Antibody substitutions against a PPC domain

The target is a PPC domain-containing protein from unclassified Elusimicrobiota, and the sequence may represent just one domain of it. The site considered here is a set of strands and loops where lysines and arginines mix with aromatic side chains.

Target: MKYTVGNIGKAIVAKIENGDDLLLCLEKIARKENIKSGIFFVIGAIHKNKAVCGPIKAVIPAKPFWQSFPGPSEIVGIGTIFQQKNQPKIHLHSAIGRGKFTRVGCLRNKMEVFLIVEAVILEIKNVKAKRMFDKKFALSLLEVL

Starting antibody Fv: VH: QVQLVQSGAEVKKPGSSVKVSCKASGGTFSDTGASWVRQAPGQGLEWMGWINSEFDLFNYAQKFQGRVIITADESSNTAYMELNSLKSEDTAVYYCAKNRLTEDNPDVLPGGGRLGIWGQGTMVTVSS VL: DIVLTQTPLSLPVSLGDQASISCRSSQSLDKYEDNIDLHWYLQKPGQSPKLLIYKVSNRASGVPDRFSGSGSGTDFTLKISRVEAEDLGVYFCSQDDFGDTVTFGAGTKLELK

Co-folded model of the target and the binder:
Amino acid sequence: MKYTVGNIGKAIVAKIENGDDLLLCLEKIARKENIKSGIFFVIGAIHKNKAVCGPIKAVIPAKPFWQSFPGPSEIVGIGTIFQQKNQPKIHLHSAIGRGKFTRVGCLRNKMEVFLIVEAVILEIKNVKAKRMFDKKFALSLLEVL
Amino acid sequence: QVQLVQSGAEVKKPGSSVKVSCKASGGTFSDTGASWVRQAPGQGLEWMGWINSEFDLFNYAQKFQGRVIITADESSNTAYMELNSLKSEDTAVYYCAKNRLTEDNPDVLPGGGRLGIWGQGTMVTVSS
Amino acid sequence: DIVLTQTPLSLPVSLGDQASISCRSSQSLDKYEDNIDLHWYLQKPGQSPKLLIYKVSNRASGVPDRFSGSGSGTDFTLKISRVEAEDLGVYFCSQDDFGDTVTFGAGTKLELK
């Protein structure tokens, strides 16, 4: 186990509007407001897409289990922001639901917002952490420095 | 082994309706639902729509909006396609189909998609 | 709203020839991480279509390895390394918009010269 200690900085409340790309908007906010590290929450609705709902098998390196989901769907998501190659990297996991259909997964695609997504971003200051490509897992993982 | 068995050929007059059935045996419609695809004589494949009653999801191709009704009865393991206001250009073979899951790639939306299992087809002839 | 254009519409061959069939989409089908819902079907005379290749390059169960698929963006190709008599029929490409809507190409008839 490795960890680092920091402090909560500024808070950002964002309205991500109908037709916007959810992940792109979060990335733009992080760049504009100079958020180096952070946690964020999203609630709202998105159009049909795909999410990675875990690995297909418990092997290393893992292959993603892609699951298509219908739209419009509700999301309740939590994510992190850390730097990779001096750019903010959005990492978002969400519950995704429409009627009886429910999945939990990583949102990685262009993700078109339906009506609205409300985002709250909390800056984390003075943490020693980055995203770095890990050769063993073949993934960009959080590295605690 | 999942098999899809469709109802028999039908001859219809213009302006009437047809309802084609598709029964699954050796499996269910549960996770992947059912799609309907038609093929006019000498023509290509035309997707009509799909249903997944487990998740209460469906969608229709825009061309058939307002004329097609796709339903499923989970108790009888049967999907249905009803096409209303028939025209001579609706003369075609009508197929039901469903996704086939694979061990190495289980990414399946509960509706349409890659159609690995097909019924035998139902010829519907619309003539005056 | 995606249109798939297949070329050629008719492909005369001799047995043993290599065959190549093109499918072009009106919009890019690229997704993040190479997850592209483009599929190929073969319909032999008097039969229902059969799934041949799924997600660009994956052979369905029981499909011989002389069939291969490739492509990205808007341009996709099905190849048959050595045509056999059982390969004759009509080939269709398809795409599914996250499984919500499906469109098919017009078909390519593979036939003897």

Every structure and binding verdict here comes from calculation, and none from experiment. Antibody residues carry HC or LC for the heavy or light chain, numbered sequentially along each, while unprefixed residues belong to the target. Each design is built on and compared with the reference, the best design so far. The first reference is the starting Fv, which the model cannot place reliably on the target.

1. With LC Y32F and LC D97Y, predicted binding is weaker. The first substitution removes a hydroxyl from CDR-L1, and the second trades a CDR-L3 carboxylate for an aromatic ring. Neither this design nor the start settles into a dependable pose, so contacts cannot explain the decline. The start remains the reference.

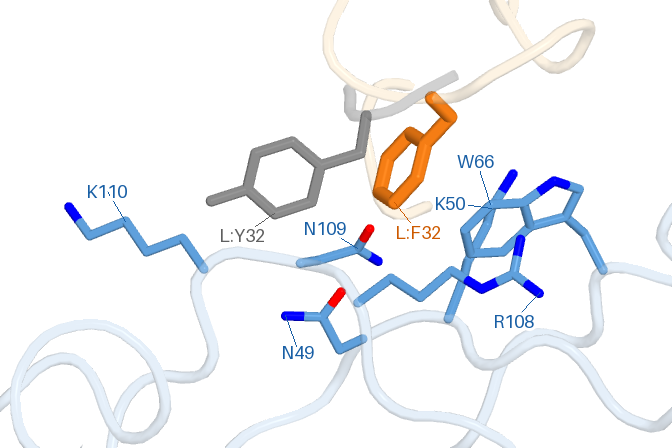
LC Y32F near target K50, W66 and N109, with the old side chain gray, the new one orange and target residues blue. Here and below, any dashes link polar atoms that lie close in one sampled model; some don't hold up in repeat predictions, and the text doesn't count them.

2. LC Y32V and LC N35D, both in CDR-L1, make the modelled interaction much stronger. A defined pose now emerges, with LC V32 against K50, W66 and N109. LC D35 also lies against K50 and W66, and forms a salt bridge with the lysine. A compact hydrophobe and an acid plausibly suit this pairing of indole and amine, though their contributions cannot be separated. This design becomes the reference.

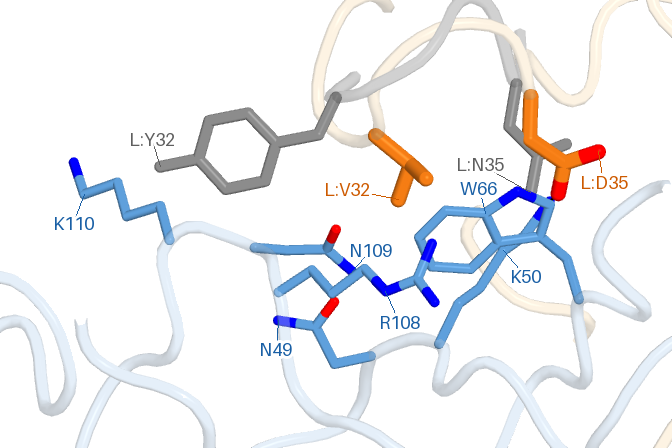
LC Y32V and LC N35D beside target K50, W66 and N109.

3. Combining HC F55Y with LC V32Y leaves predicted binding essentially unchanged. In CDR-H2, HC Y55 keeps the phenylalanine's contacts with K100 and F101 and adds a hydrogen bond to R103. LC Y32 retains K50 and N109 but loses W66, which LC E33 picks up along with a salt bridge to R108. Tyrosine can evidently be accommodated here with LC D35 present, hinting that the acid mattered in design 2. The reference stays.

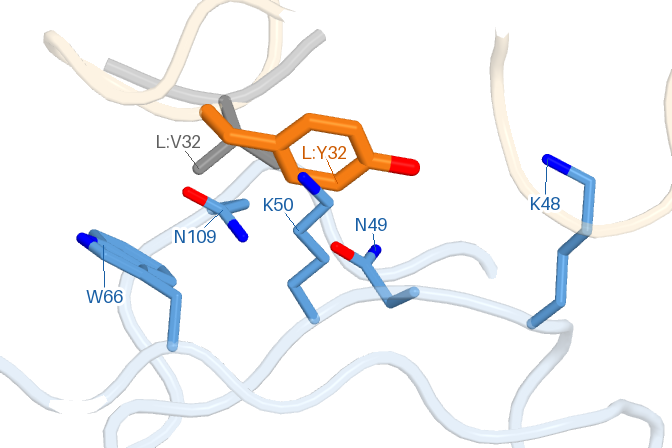
LC V32Y with target K50, W66 and N109.

4. HC F55Y, now paired with HC P110S, is level with the reference by the score. The tyrosine again reaches R103. In CDR-H3, HC P110 only grazes S68 and P70, and the serine has no persistent partner, while HC D107 gains contact with S68 and a hydrogen bond to its backbone. The added hydrogen bonds bring no net benefit, perhaps because exposed polar groups already bond well with water. Neither substitution is kept.

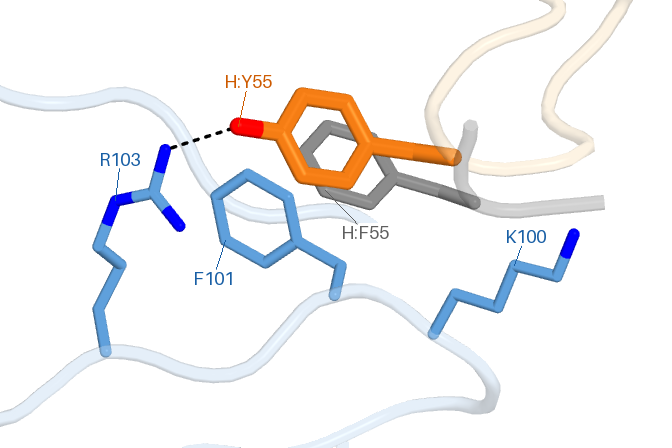
HC F55Y alongside target K100, F101 and R103.

5. A design carrying HC F55V and LC D35Q is about as likely to bind as the reference, by the model. HC V55 still meets K100 and F101, so that contact does not require a ring. LC Q35 stays against K50 and W66 without the salt bridge. Meanwhile HC P106 gains I56, HC V108 gains Q67, and HC E103 leaves K57. The bridge seems dispensable in this combination, although the new CDR-H3 contacts may compensate for it. The reference is unchanged.

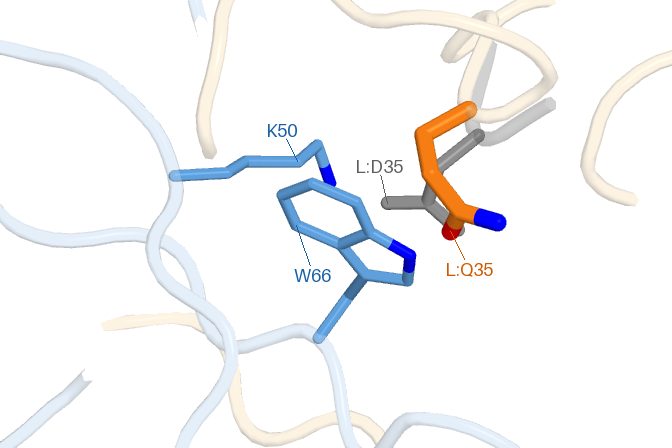
LC D35Q next to target K50 and W66.

6. HC E54Q together with LC K55E makes the modelled interaction far weaker. In the reference, HC E54 of CDR-H2 just brushes K100, and LC K55 of CDR-L2 brings its positive charge near K50. Reversing that charge looks sensible on paper, yet the design has no reliable pose. The old contacts do not explain this, and either substitution could be responsible. Both are dropped.

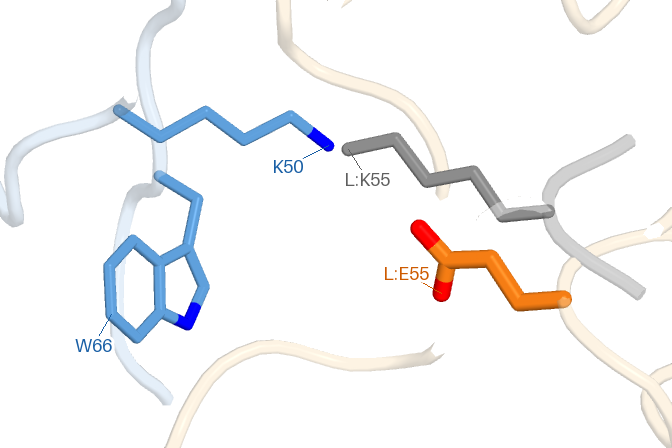
LC K55E in the vicinity of target K50 and W66.

7. Predicted binding is stronger with the CDR-H3 substitutions HC N99K and HC L109S. Neither HC N99 nor its replacement engages the target consistently. Where HC L109 simply rested on S68, the serine keeps that contact, hydrogen-bonds to the S68 backbone and uses its own backbone to bond with Q67. The HC V108 backbone gains bonds to Q67 and R103, while HC E103 loses K57. A smaller side chain may let the loop settle along the target strand, though the lysine could help indirectly. Both pass into the new reference.

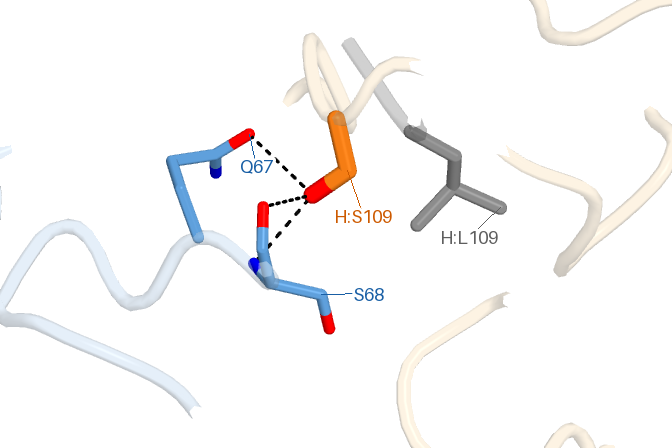
HC L109S at target Q67 and S68.

8. LC D35E, LC D97T and LC F98L give a design that is far inferior by the score. In the reference, LC D35 pairs with K50 and touches W66, LC D97 forms a salt bridge with K48, and LC F98 lies across K48, N49 and K50. Lengthening one acid, removing another and replacing the ring leaves no dependable pose. Disruption around the two lysines is a reasonable inference, but no single change can be blamed. The reference stands.

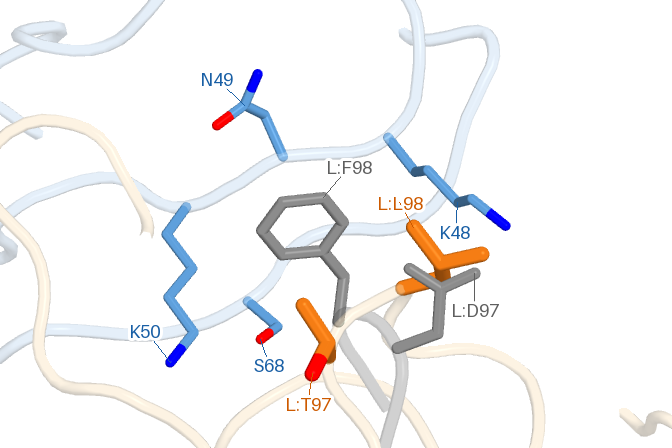
LC F98L and LC D97T near target K48, N49 and K50, with the variant laid onto the earlier design's pose.

9. With HC F55M and LC F98Q, the Fv is much less likely to bind, by the model. The replaced rings contacted K100 and F101 on the heavy-chain side and K48, N49 and K50 on the light-chain side, and the variant cannot be placed with confidence. Since designs with HC Y55 or HC V55 held their ground, suspicion falls more on LC F98Q. Glutamine would offer the lysines' aliphatic stems little flat, nonpolar surface. Neither change is retained.

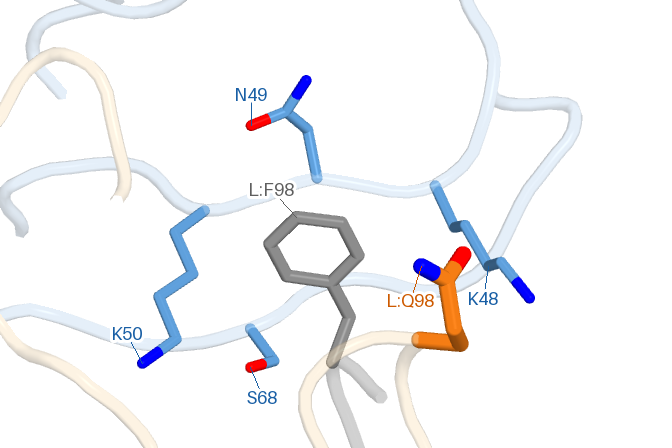
LC F98Q by target K48, N49 and K50, with the variant superimposed on the earlier design's pose.

10. The modelled interaction gets stronger with HC A34V, HC F58E and HC V108L. HC position 34 in CDR-H1 and HC position 58 in CDR-H2 have no lasting target contact before or after. HC L108 preserves the valine's contacts with F65 and Q67 and its backbone bonds to Q67 and R103, while HC S109 loses its backbone bond to Q67. The contacts therefore offer no clear explanation, although fuller packing or added negative charge near a basic site might contribute. All three enter the reference.

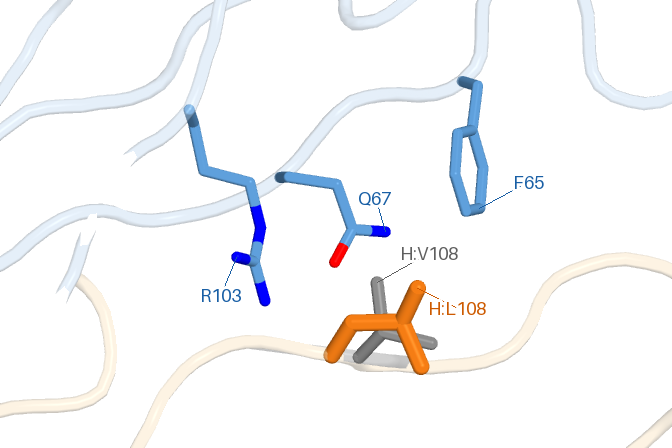
HC V108L among target F65, Q67 and R103.

11. HC D56V and HC L57N, neighbours in CDR-H2, leave predicted binding much weaker. HC D56 lay against K100 and formed a salt bridge with it, whereas the valine makes no regular contact. HC L57 covered P70 and R98, but the asparagine only skims R98. Losing a charge pair and a nonpolar contact together probably loosens this loop's hold. The reference is retained.

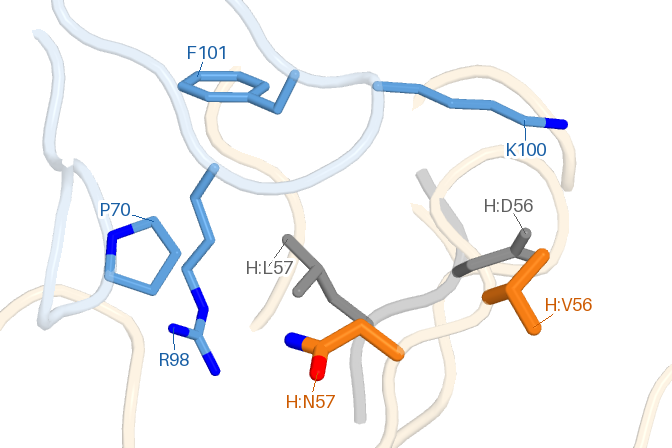
HC L57N and HC D56V facing target P70, R98 and K100.

12. Introducing HC P106F, HC D107T and HC P110I makes the design far inferior by the score. In the reference, HC P106 touches F65 and bonds through its backbone to Q67, HC D107 grazes Q67, and HC P110 now sits against P70 and F101. The variant has no trustworthy pose. Removing two prolines may cost CDR-H3 the shape that fits the strand, though added bulk or the lost acid could also matter. None is carried forward.

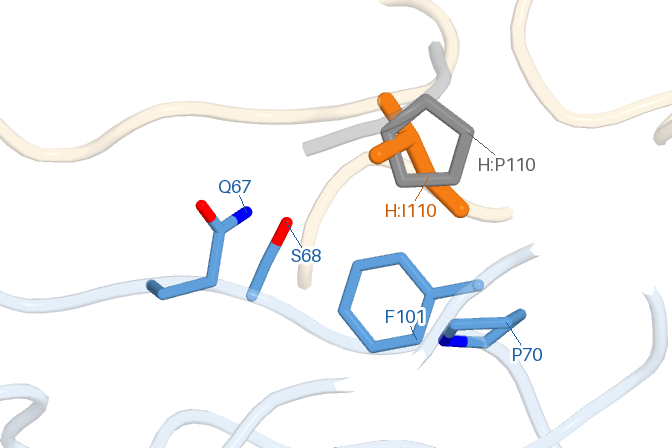
HC P110I near target S68, P70 and F101.

13. The design with LC V32L and LC D35K is much less likely to bind, by the model. Both original residues contact K50 and W66, with LC D35 holding K50 through a salt bridge and a backbone hydrogen bond. After substitution, the pose is no longer well defined. Neutral glutamine was tolerated at LC position 35 in design 5, so repulsion between the new lysine and K50 is a plausible cause, though the leucine is not tested alone. The reference holds.

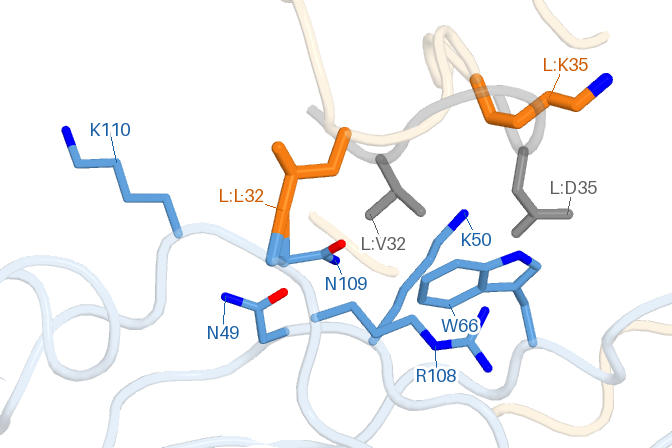
LC V32L and LC D35K close to target K50 and W66.

14. HC L57M with HC L108I makes no appreciable difference to the modelled interaction. The methionine keeps P70 and R98 and extends to F101. The isoleucine reproduces the leucine's contacts with F65 and Q67 and its backbone bonds to Q67 and R103. Both positions appear to accept similar hydrophobes, but the reference is not replaced.

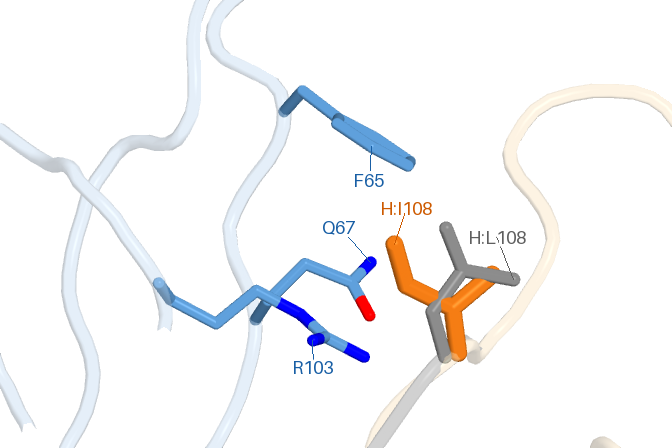
HC L108I against target F65, Q67 and R103.

15. For HC P110G plus LC V32Y, predicted binding is far weaker. The glycine gives up the proline's packing against P70 and F101 and only brushes S68 and P70. LC Y32 keeps K50 but exchanges W66 for N49 and N109. HC F55 and HC D56 both lose K100, salt bridge included, while HC E54 takes up K100 with a backbone-to-backbone bond and HC W50 meets P70. Given design 3, the flexible glycine is the likelier culprit. Serine was tolerated here in design 4, but the proline was then scarcely engaged. The reference stays.

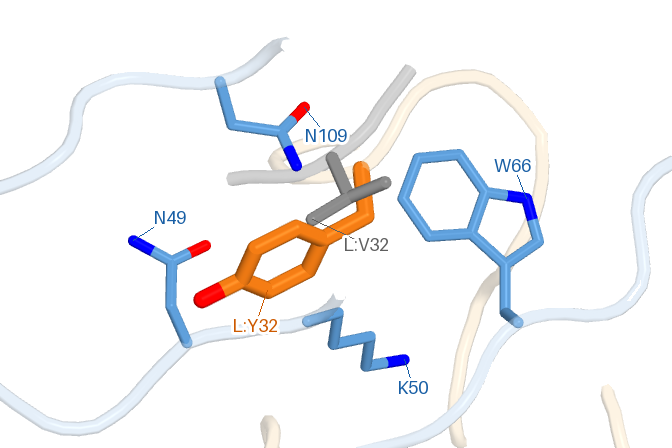
LC V32Y beside target N49, K50, W66 and N109.

16. HC D56E and LC F98S make the modelled interaction much weaker. The original residues held K100 by a salt bridge and covered K48, N49 and K50, respectively, and the variant lacks a reliable pose. Glutamate preserves the charge but alters its reach, while serine removes the ring altogether. The ring's loss fits designs 8 and 9, although it is never isolated. Neither substitution is kept.

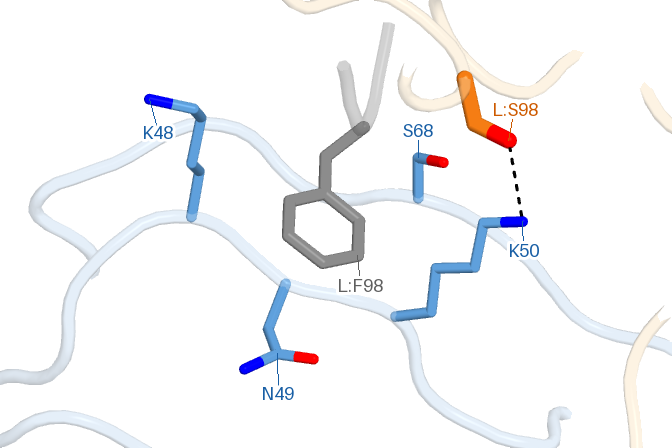
LC F98S near target K48, N49 and K50.

The best overall is design 10, which carries LC Y32V and LC N35D with HC A34V, HC F58E, HC N99K, HC V108L and HC L109S. Its predicted binding is far stronger than that of the start, and the modelled interface is moderately confident.

Final sequence: VH: QVQLVQSGAEVKKPGSSVKVSCKASGGTFSDTGVSWVRQAPGQGLEWMGWINSEFDLENYAQKFQGRVIITADESSNTAYMELNSLKSEDTAVYYCAKKRLTEDNPDLSPGGGRLGIWGQGTMVTVSS VL: DIVLTQTPLSLPVSLGDQASISCRSSQSLDKVEDDIDLHWYLQKPGQSPKLLIYKVSNRASGVPDRFSGSGSGTDFTLKISRVEAEDLGVYFCSQDDFGDTVTFGAGTKLELK

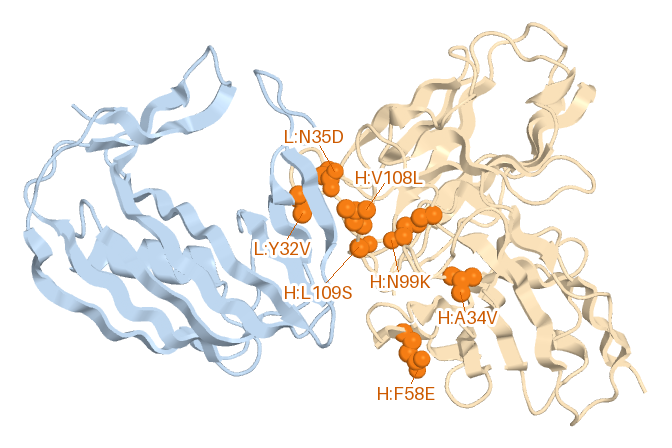
The whole final complex, with the target pale blue, the binder pale orange and side chains that differ from the start as orange spheres.

The predictions favor a binder that meets this target's lysines with acids and flanking nonpolar surface. On the light chain, LC D35 and LC D37 pair with K50, while LC D97 and LC D100 pair with K48. LC F98 covers K48 through K50, and LC V32 rests on K50 and W66. There seems to be room for tyrosine at LC position 32 or glutamine at LC position 35.

On the heavy chain, the model favors HC D56 opposite K100, with hydrophobic or aromatic residues at HC positions 55 and 57 against F101 and P70. CDR-H3 fares best with HC P106 and HC P110 retained, an aliphatic residue at HC position 108 beside F65, and a small serine at HC position 109. Its backbone bonds to Q67 and R103, while HC N105 touches I56 and HC D104 pairs with K57.

The predictions argue against replacing LC F98 or HC D56, putting a positive charge at LC position 35, making HC position 57 polar, or removing the engaged CDR-H3 prolines. Each warning rests on combined substitutions, as does the caution from design 6 that swapping charges to relieve an apparent repulsion need not improve the model.